Client: What surface does the nanobody cover on this target, NADH dehydrogenase [ubiquinone] 1 alpha subcomplex assembly factor 3 from Tistrella?

The target sequence is: MDLTPKLADGAKVVQGYAEGRFRIGGEIFPHSVLVMPGVVEAWQVADLATASVDSLEPVLAAGRAGTVEVLIIGCGPRTQLVPRPLREALKAAGIGVEGMDTGAAARTYNVMTMEDRKAAAALIVL

The starting nanobody is: EVQLLESGGGEVQPGGSLRLSCAASGFTVSDNIMSWYRQAPGKQREWVSVIFQSGHTLYAESVKGRFTISRDNAKNTLYLQMSSLRAEDTAVYYCAKLFLSSSWFNLHYWGQGTLVTVKP

In silico complex, binder last:
Amino acid sequence: MDLTPKLADGAKVVQGYAEGRFRIGGEIFPHSVLVMPGVVEAWQVADLATASVDSLEPVLAAGRAGTVEVLIIGCGPRTQLVPRPLREALKAAGIGVEGMDTGAAARTYNVMTMEDRKAAAALIVL
Amino acid sequence: EVQLLESGGGEVQPGGSLRLSCAASGFTVSDNIMSWYRQAPGKQREWVSVIFQSGHTLYAESVKGRFTISRDNAKNTLYLQMSSLRAEDTAVYYCAKLFLSSSWFNLHYWGQGTLVTVKP
Repeated sequence: MDLTPKLADGAKVVQGYAEGRFRIGGEIFPHSVLVMPGVVEAWQVADLATASVDSLEPVLAAGRAGTVEVLIIGCGPRTQLVPRPLREALKAAGIGVEGMDTGAAARTYNVMTMEDRKAAAALIVL
Repeated sequence: EVQLLESGGGEVQPGGSLRLSCAASGFTVSDNIMSWYRQAPGKQREWVSVIFQSGHTLYAESVKGRFTISRDNAKNTLYLQMSSLRAEDTAVYYCAKLFLSSSWFNLHYWGQGTLVTVKP
């Protein structure tokens, strides 16, 4: 049983997610984030119900380029329905969407990125 | 108790096909993130494919278009259909269940593996 994930070279691994912040790749982000291989950007979203399609443009561009095939959405403290406009835009870009609570999303994303599985994460801060 | 039992491995000619099975007990396959991994002699275990609870699937680039992950919920069984097999696919194949604990550590439950040999 592997109790401690290893940080891959150059990977942006989520190391913590509590008290209104994330620790990712050794840095602190006191807000929601978009995470892709080698990139962490602010996600200007406090709550999934108000997320615009434009807020996901970096992910959508990666999907059209074929470098992202799934987006793992951390919905906050519990799973929420991913709004239809977001689901439709992601599907149009060739991206599957998997919604779950933020903690589960961060842990799932870490497994995917450590194994280079063409995943991105959009994580609402707790 | 979580148990995973792989079967279906064997010897095959290049270009051939095999179907691997993973019988699961102690949990429901469709409620979990399930994966196939493989380990060739002298190499690290590498990811092959995943199926999410939603049914969405992903594949490693080396197997995309040749392998298909699926499940049969009635039999509580995960499958890997392998086609167009190559010598580099020779490995022990493992079924894995992702265990997401309440901590931030990610864990897997593993089967014992089934050997696939693609003869030259």

Consultant: It covers a helix, neighbouring strands and nearby loops, a mix of hydrophobic and charged side chains. All structures and shifts in binding here are computed, with no measurement to confirm them. Numbering runs sequentially along each chain, and each mutant is compared with the parent, the best design so far.

Client: What does Leu100→Phe/Phe105→Arg in the binder's CDR3 do?

Consultant: Predicted affinity stays about level. Neither version can be placed reliably on the target, so there are no contacts to interpret, and the start remains the parent.

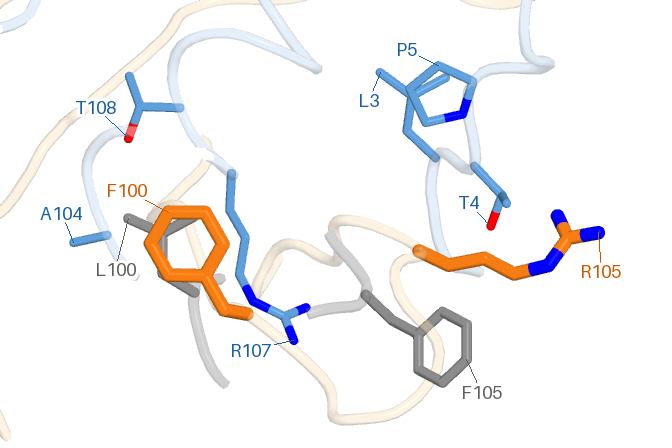
Leu100→Phe/Phe105→Arg near target Pro5, Ala104 and Arg107, with old side chains gray, new ones orange and target residues blue. These views use one predicted model apiece and draw its polar contacts as dashes; a bond that most other predictions lack is treated as absent in the text.

Client: And His56→Leu/Ser102→Gly?

Consultant: Predicted affinity rises sharply, and this becomes the parent. A credible pose now appears: Leu56 in CDR2 rests on target Gly96 and Val97, while the Gly102 backbone hydrogen-bonds to target Arg107. Leucine plausibly suits that nonpolar stretch of strand, and glycine may let CDR3 bend more freely, but their contributions cannot be separated.

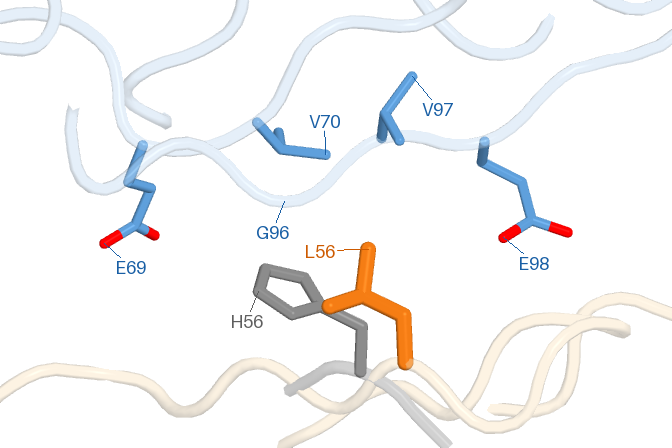
His56→Leu beside target Val70, Gly96 and Val97.

Client: How about Gln53→Pro/Trp104→Leu?

Consultant: The pair raises predicted affinity, and both are carried forward. Position 53 only grazes target Glu98 either way. Trp104 merely brushes target Asn110, whereas Leu104 makes a backbone hydrogen bond to it and nestles against target Gln15, Tyr17 and Arg107. Binder Phe105 gains target Val13, though binder Phe99 loses its backbone bond to Arg107. The smaller leucine seems to fit better, but proline may contribute too.

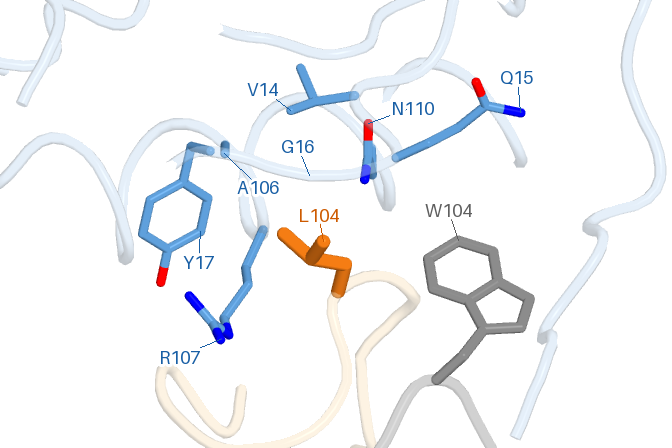
Trp104→Leu among target Gln15, Tyr17, Arg107 and Asn110, with the old binder laid onto the new pose.

Client: What comes of Leu56→Val/Leu104→Tyr?

Consultant: A steep fall in predicted affinity. The shorter valine keeps target Gly96 but loses Val97. Tyrosine only skims target Thr4, Gln15 and Tyr17, giving up leucine's packing and backbone bond. Contacts shift elsewhere too, with binder Gly102 losing its bond to target Arg107. Either replacement could be responsible.

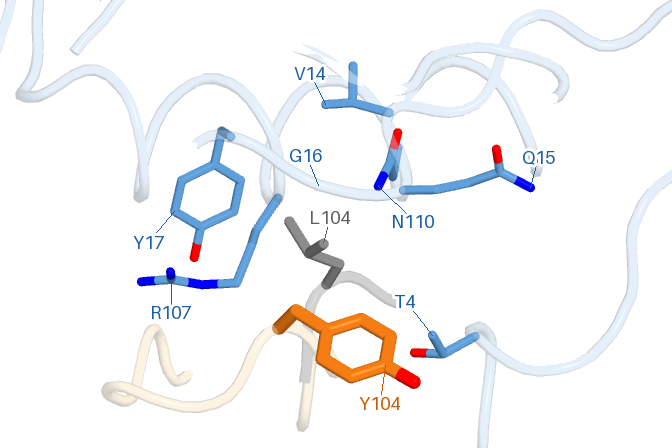
Leu104→Tyr near target Thr4, Gln15 and Tyr17.

Client: What about Leu98→Ile in CDR3?

Consultant: Predicted affinity falls. Leu98 lies against both Thr108 and Val111 on the target helix, while isoleucine reaches only Val111. The two are equal in size, so branching closer to the backbone probably spoils the fit.

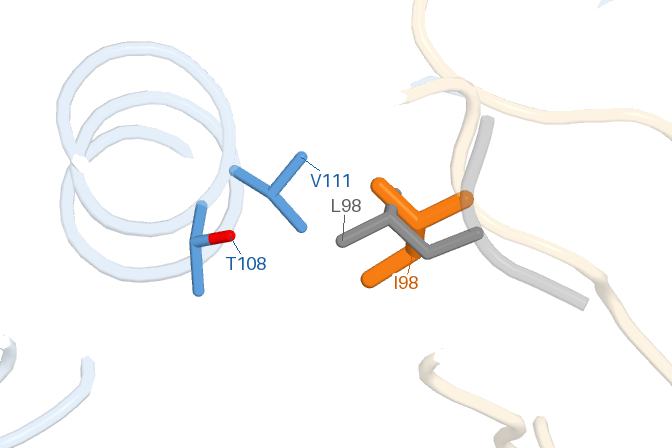
Leu98→Ile beside target Thr108 and Val111.

Client: And Ser54→Val in CDR2?

Consultant: It lowers predicted affinity greatly. Ser54 holds target Glu98 through two hydrogen bonds, one involving backbone. Valine leans on that glutamate but makes neither bond. Putting a nonpolar group where a hydroxyl meets a charged residue likely explains the cost.

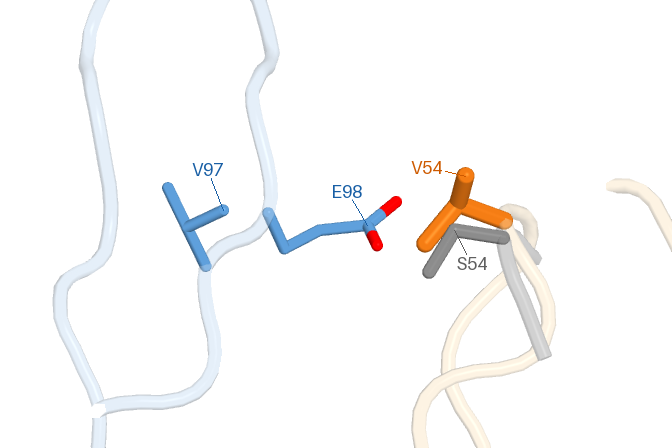
Ser54→Val beside target Val97 and Glu98.

Client: How does Leu104→Glu fare?

Consultant: Predicted affinity drops. Glutamate finds no lasting contact, so the packing on target Gln15, Tyr17 and Arg107 disappears, along with the bond to Asn110. Although that arginine is positive, a negative charge apparently cannot substitute for leucine's fit.

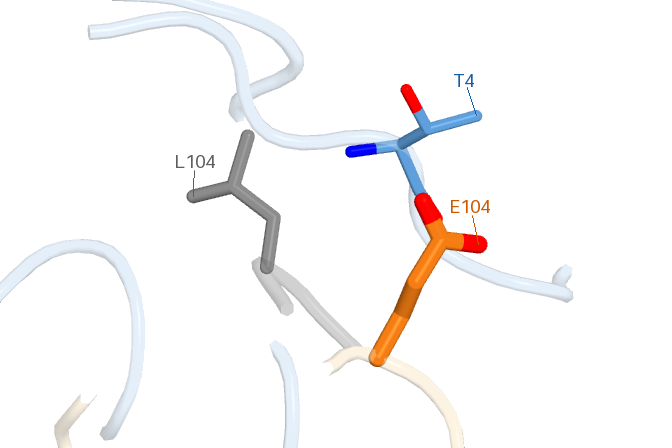
Leu104→Glu with target Thr4, the old binder laid onto the new pose.

Client: What happens with Leu56→Ile/Leu104→Met?

Consultant: This mutant's predicted affinity falls a long way. Isoleucine retains target Gly96 and Val97, but methionine trades leucine's close contacts for glancing ones with target Val14, Tyr17, Arg107 and Asn110. Binder Ser54 also loses its backbone bond to target Glu98. Both loops are disturbed, so the blame cannot be assigned to one replacement.

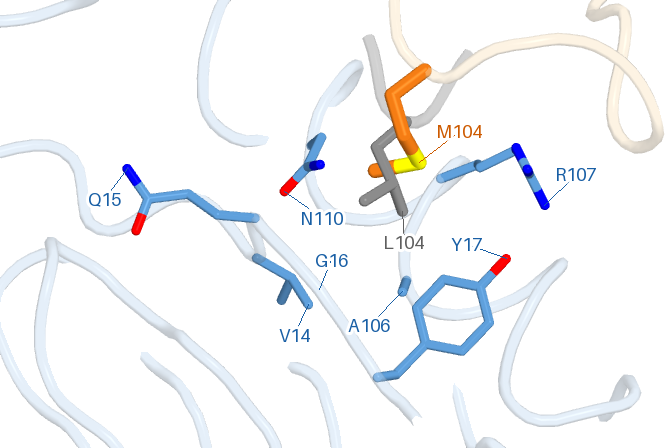
Leu104→Met among target Val14, Tyr17, Arg107 and Asn110.

Client: And Phe52→Leu/Leu56→Phe, both in CDR2?

Consultant: Predicted affinity falls heavily. Phe52 covers target Ile72 and Glu98, whereas leucine keeps only Glu98. At 56, phenylalanine stays on target Gly96 but exchanges Val97 for Val70. Binder Ile33 and Leu100 also lose target Met100 and Ala104, respectively. Moving the aromatic ring may change how the nanobody sits on the strands.

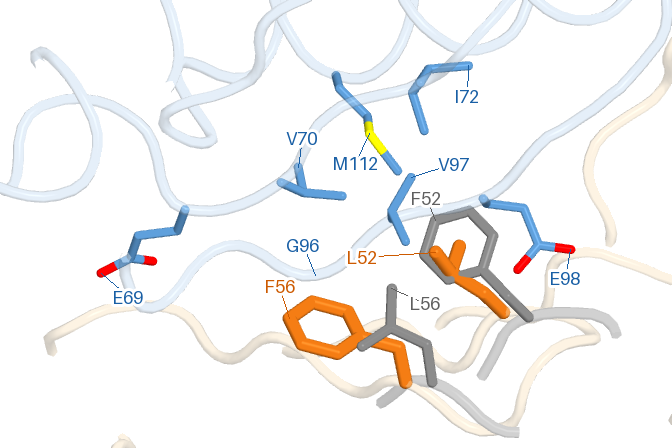
Phe52→Leu/Leu56→Phe near target Val70, Ile72, Gly96, Val97 and Glu98.

Client: What does Ser101→Glu/Phe105→Leu give?

Consultant: Lower predicted affinity. Position 101 hardly meets target Arg107 with either side chain, and no salt bridge forms. Phe105 spans target Pro5, Val13, Asn110 and Met114, while leucine just brushes Met114. Losing the broad ring is a plausible cause, though this pair does not isolate it.

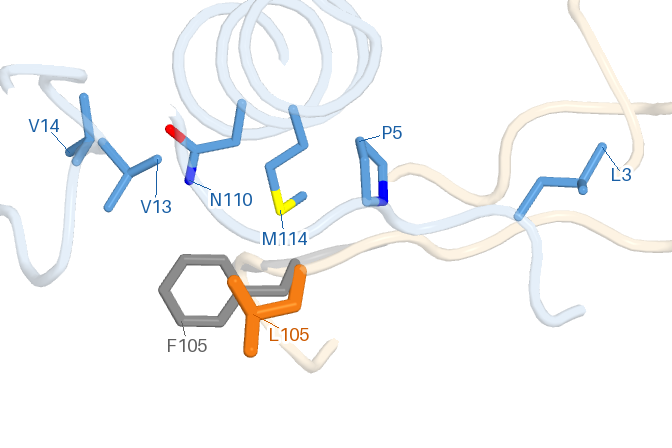
Phe105→Leu near target Pro5, Val13, Asn110 and Met114.

Client: How about Ser54→Lys/Leu104→Phe?

Consultant: Predicted affinity plunges. The mutant has no dependable pose, so its contacts cannot explain why. Both Ser54, which bonds to target Glu98, and the closely packed Leu104 are gone, which may remove two anchors at once.

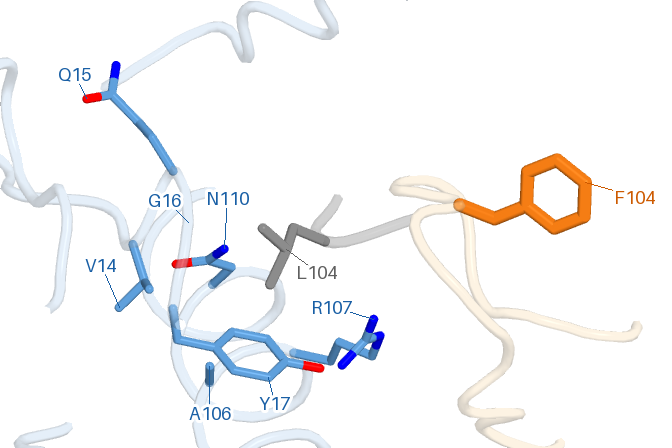
Leu104→Phe near target Gln15, Tyr17 and Arg107, with the mutant laid onto the parent's pose.

Client: And Asn106→Gly in CDR3?

Consultant: Predicted affinity rises, making this the new parent. Asparagine lightly touches target Met114, and glycine lightly touches Val111 and Met114. Binder Ile33 and Phe105 even lose their packing on target Met100 and Val13, respectively, so the contacts do not account for the gain. Glycine might relieve strain in the loop.

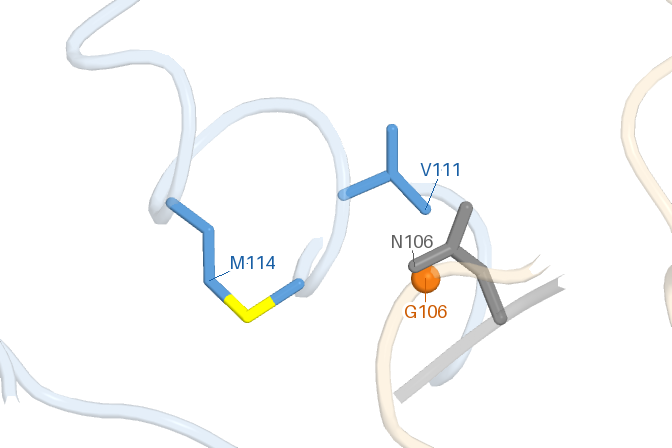
Asn106→Gly beside target Val111 and Met114.

Client: What is the effect of Leu104→Pro?

Consultant: It brings predicted affinity down. Proline preserves the backbone bond to target Asn110 and the contact with Gln15, but no longer packs against Tyr17 or Arg107. This suggests that leucine's reach matters beyond the backbone bond.

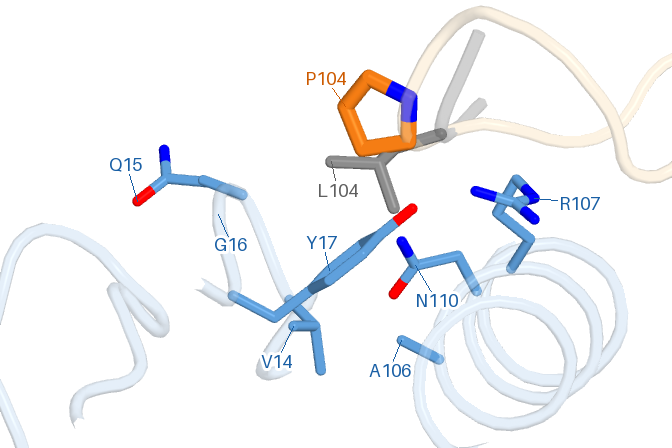
Leu104→Pro among target Gln15, Tyr17, Arg107 and Asn110.

Client: And Leu100→Asn?

Consultant: Predicted affinity declines. Leucine sits on Ala104 of the target helix, while asparagine instead hydrogen-bonds to target Arg107. That arginine loses its bond to binder Gly102 and its packing with binder Leu104. One new polar contact seems too little to repay those losses.

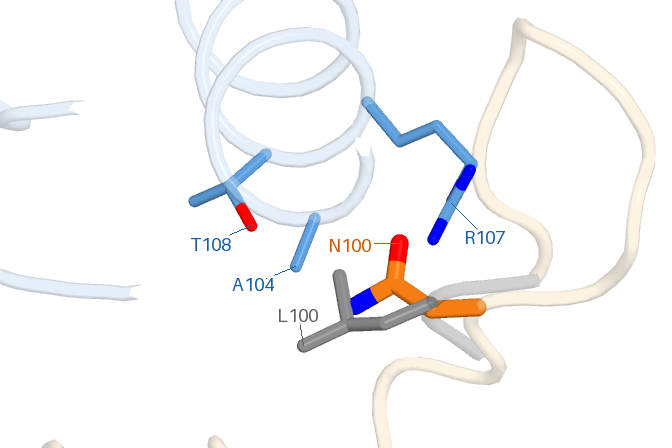
Leu100→Asn near target Ala104, Arg107 and Thr108.

Client: What about Leu104→Pro/Leu107→Ser?

Consultant: Here predicted affinity falls below the parent's. Pro104 keeps only the backbone bond to target Asn110, and binder Gly102 loses its bond to target Arg107. Binder Leu107 has no stable target contact, and serine scarcely reaches target Val111. Proline alone is already unfavourable, so serine's own effect is unclear.

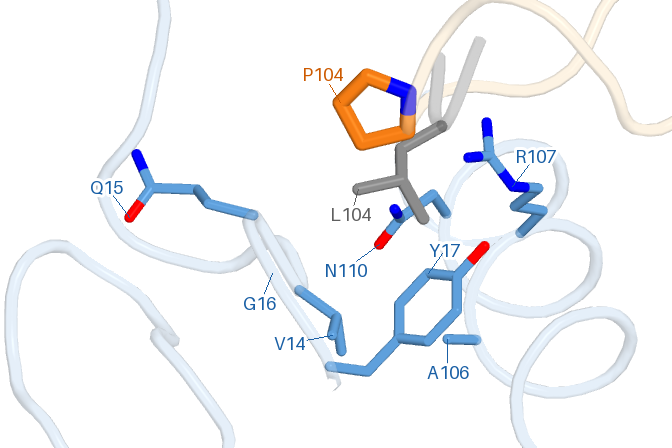
Leu104→Pro in the double mutant, near target Gln15, Tyr17, Arg107 and Asn110.

Client: Which design comes out best overall?

Consultant: The one carrying Gln53→Pro/His56→Leu/Ser102→Gly/Trp104→Leu/Asn106→Gly. Its predicted affinity is far above the start's, and its interface is modelled with confidence.

Its sequence is: EVQLLESGGGEVQPGGSLRLSCAASGFTVSDNIMSWYRQAPGKQREWVSVIFPSGLTLYAESVKGRFTISRDNAKNTLYLQMSSLRAEDTAVYYCAKLFLSGSLFGLHYWGQGTLVTVKP

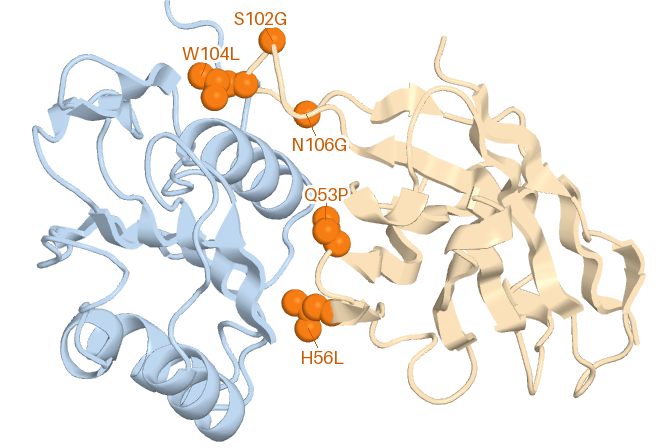
The whole final complex, with the target pale blue, the binder pale orange and side chains that differ from the start as orange spheres.

Client: So what does this target want from a binder?

Consultant: Along the target's strands, the predictions favor a CDR2 with aromatic Phe52 against Ile72 and Glu98, small polar Ser54 bonding to Glu98, and Leu56 over Gly96 and Val97.

In CDR3 they favor leucines: Leu98 on target Thr108 and Val111, Leu100 on target Ala104, and Leu104 among target Gln15, Tyr17 and Arg107. The backbone of binder residues 102 to 104 bonds to target Arg107 and Asn110, Phe105 rests on target Pro5, and glycine is preferred to asparagine at binder position 106. The framework adds a hydrogen bond from Tyr37 to target Glu115 and a salt bridge from Lys64 to target Glu69, though no mutant probes these.

The predictions argue against losing the hydrogen bonds at binder position 54, putting a polar side chain at 100, or putting glutamate or proline at 104. They also caution against treating hydrophobic residues as interchangeable, since even isoleucine for leucine at 98 lowers predicted affinity.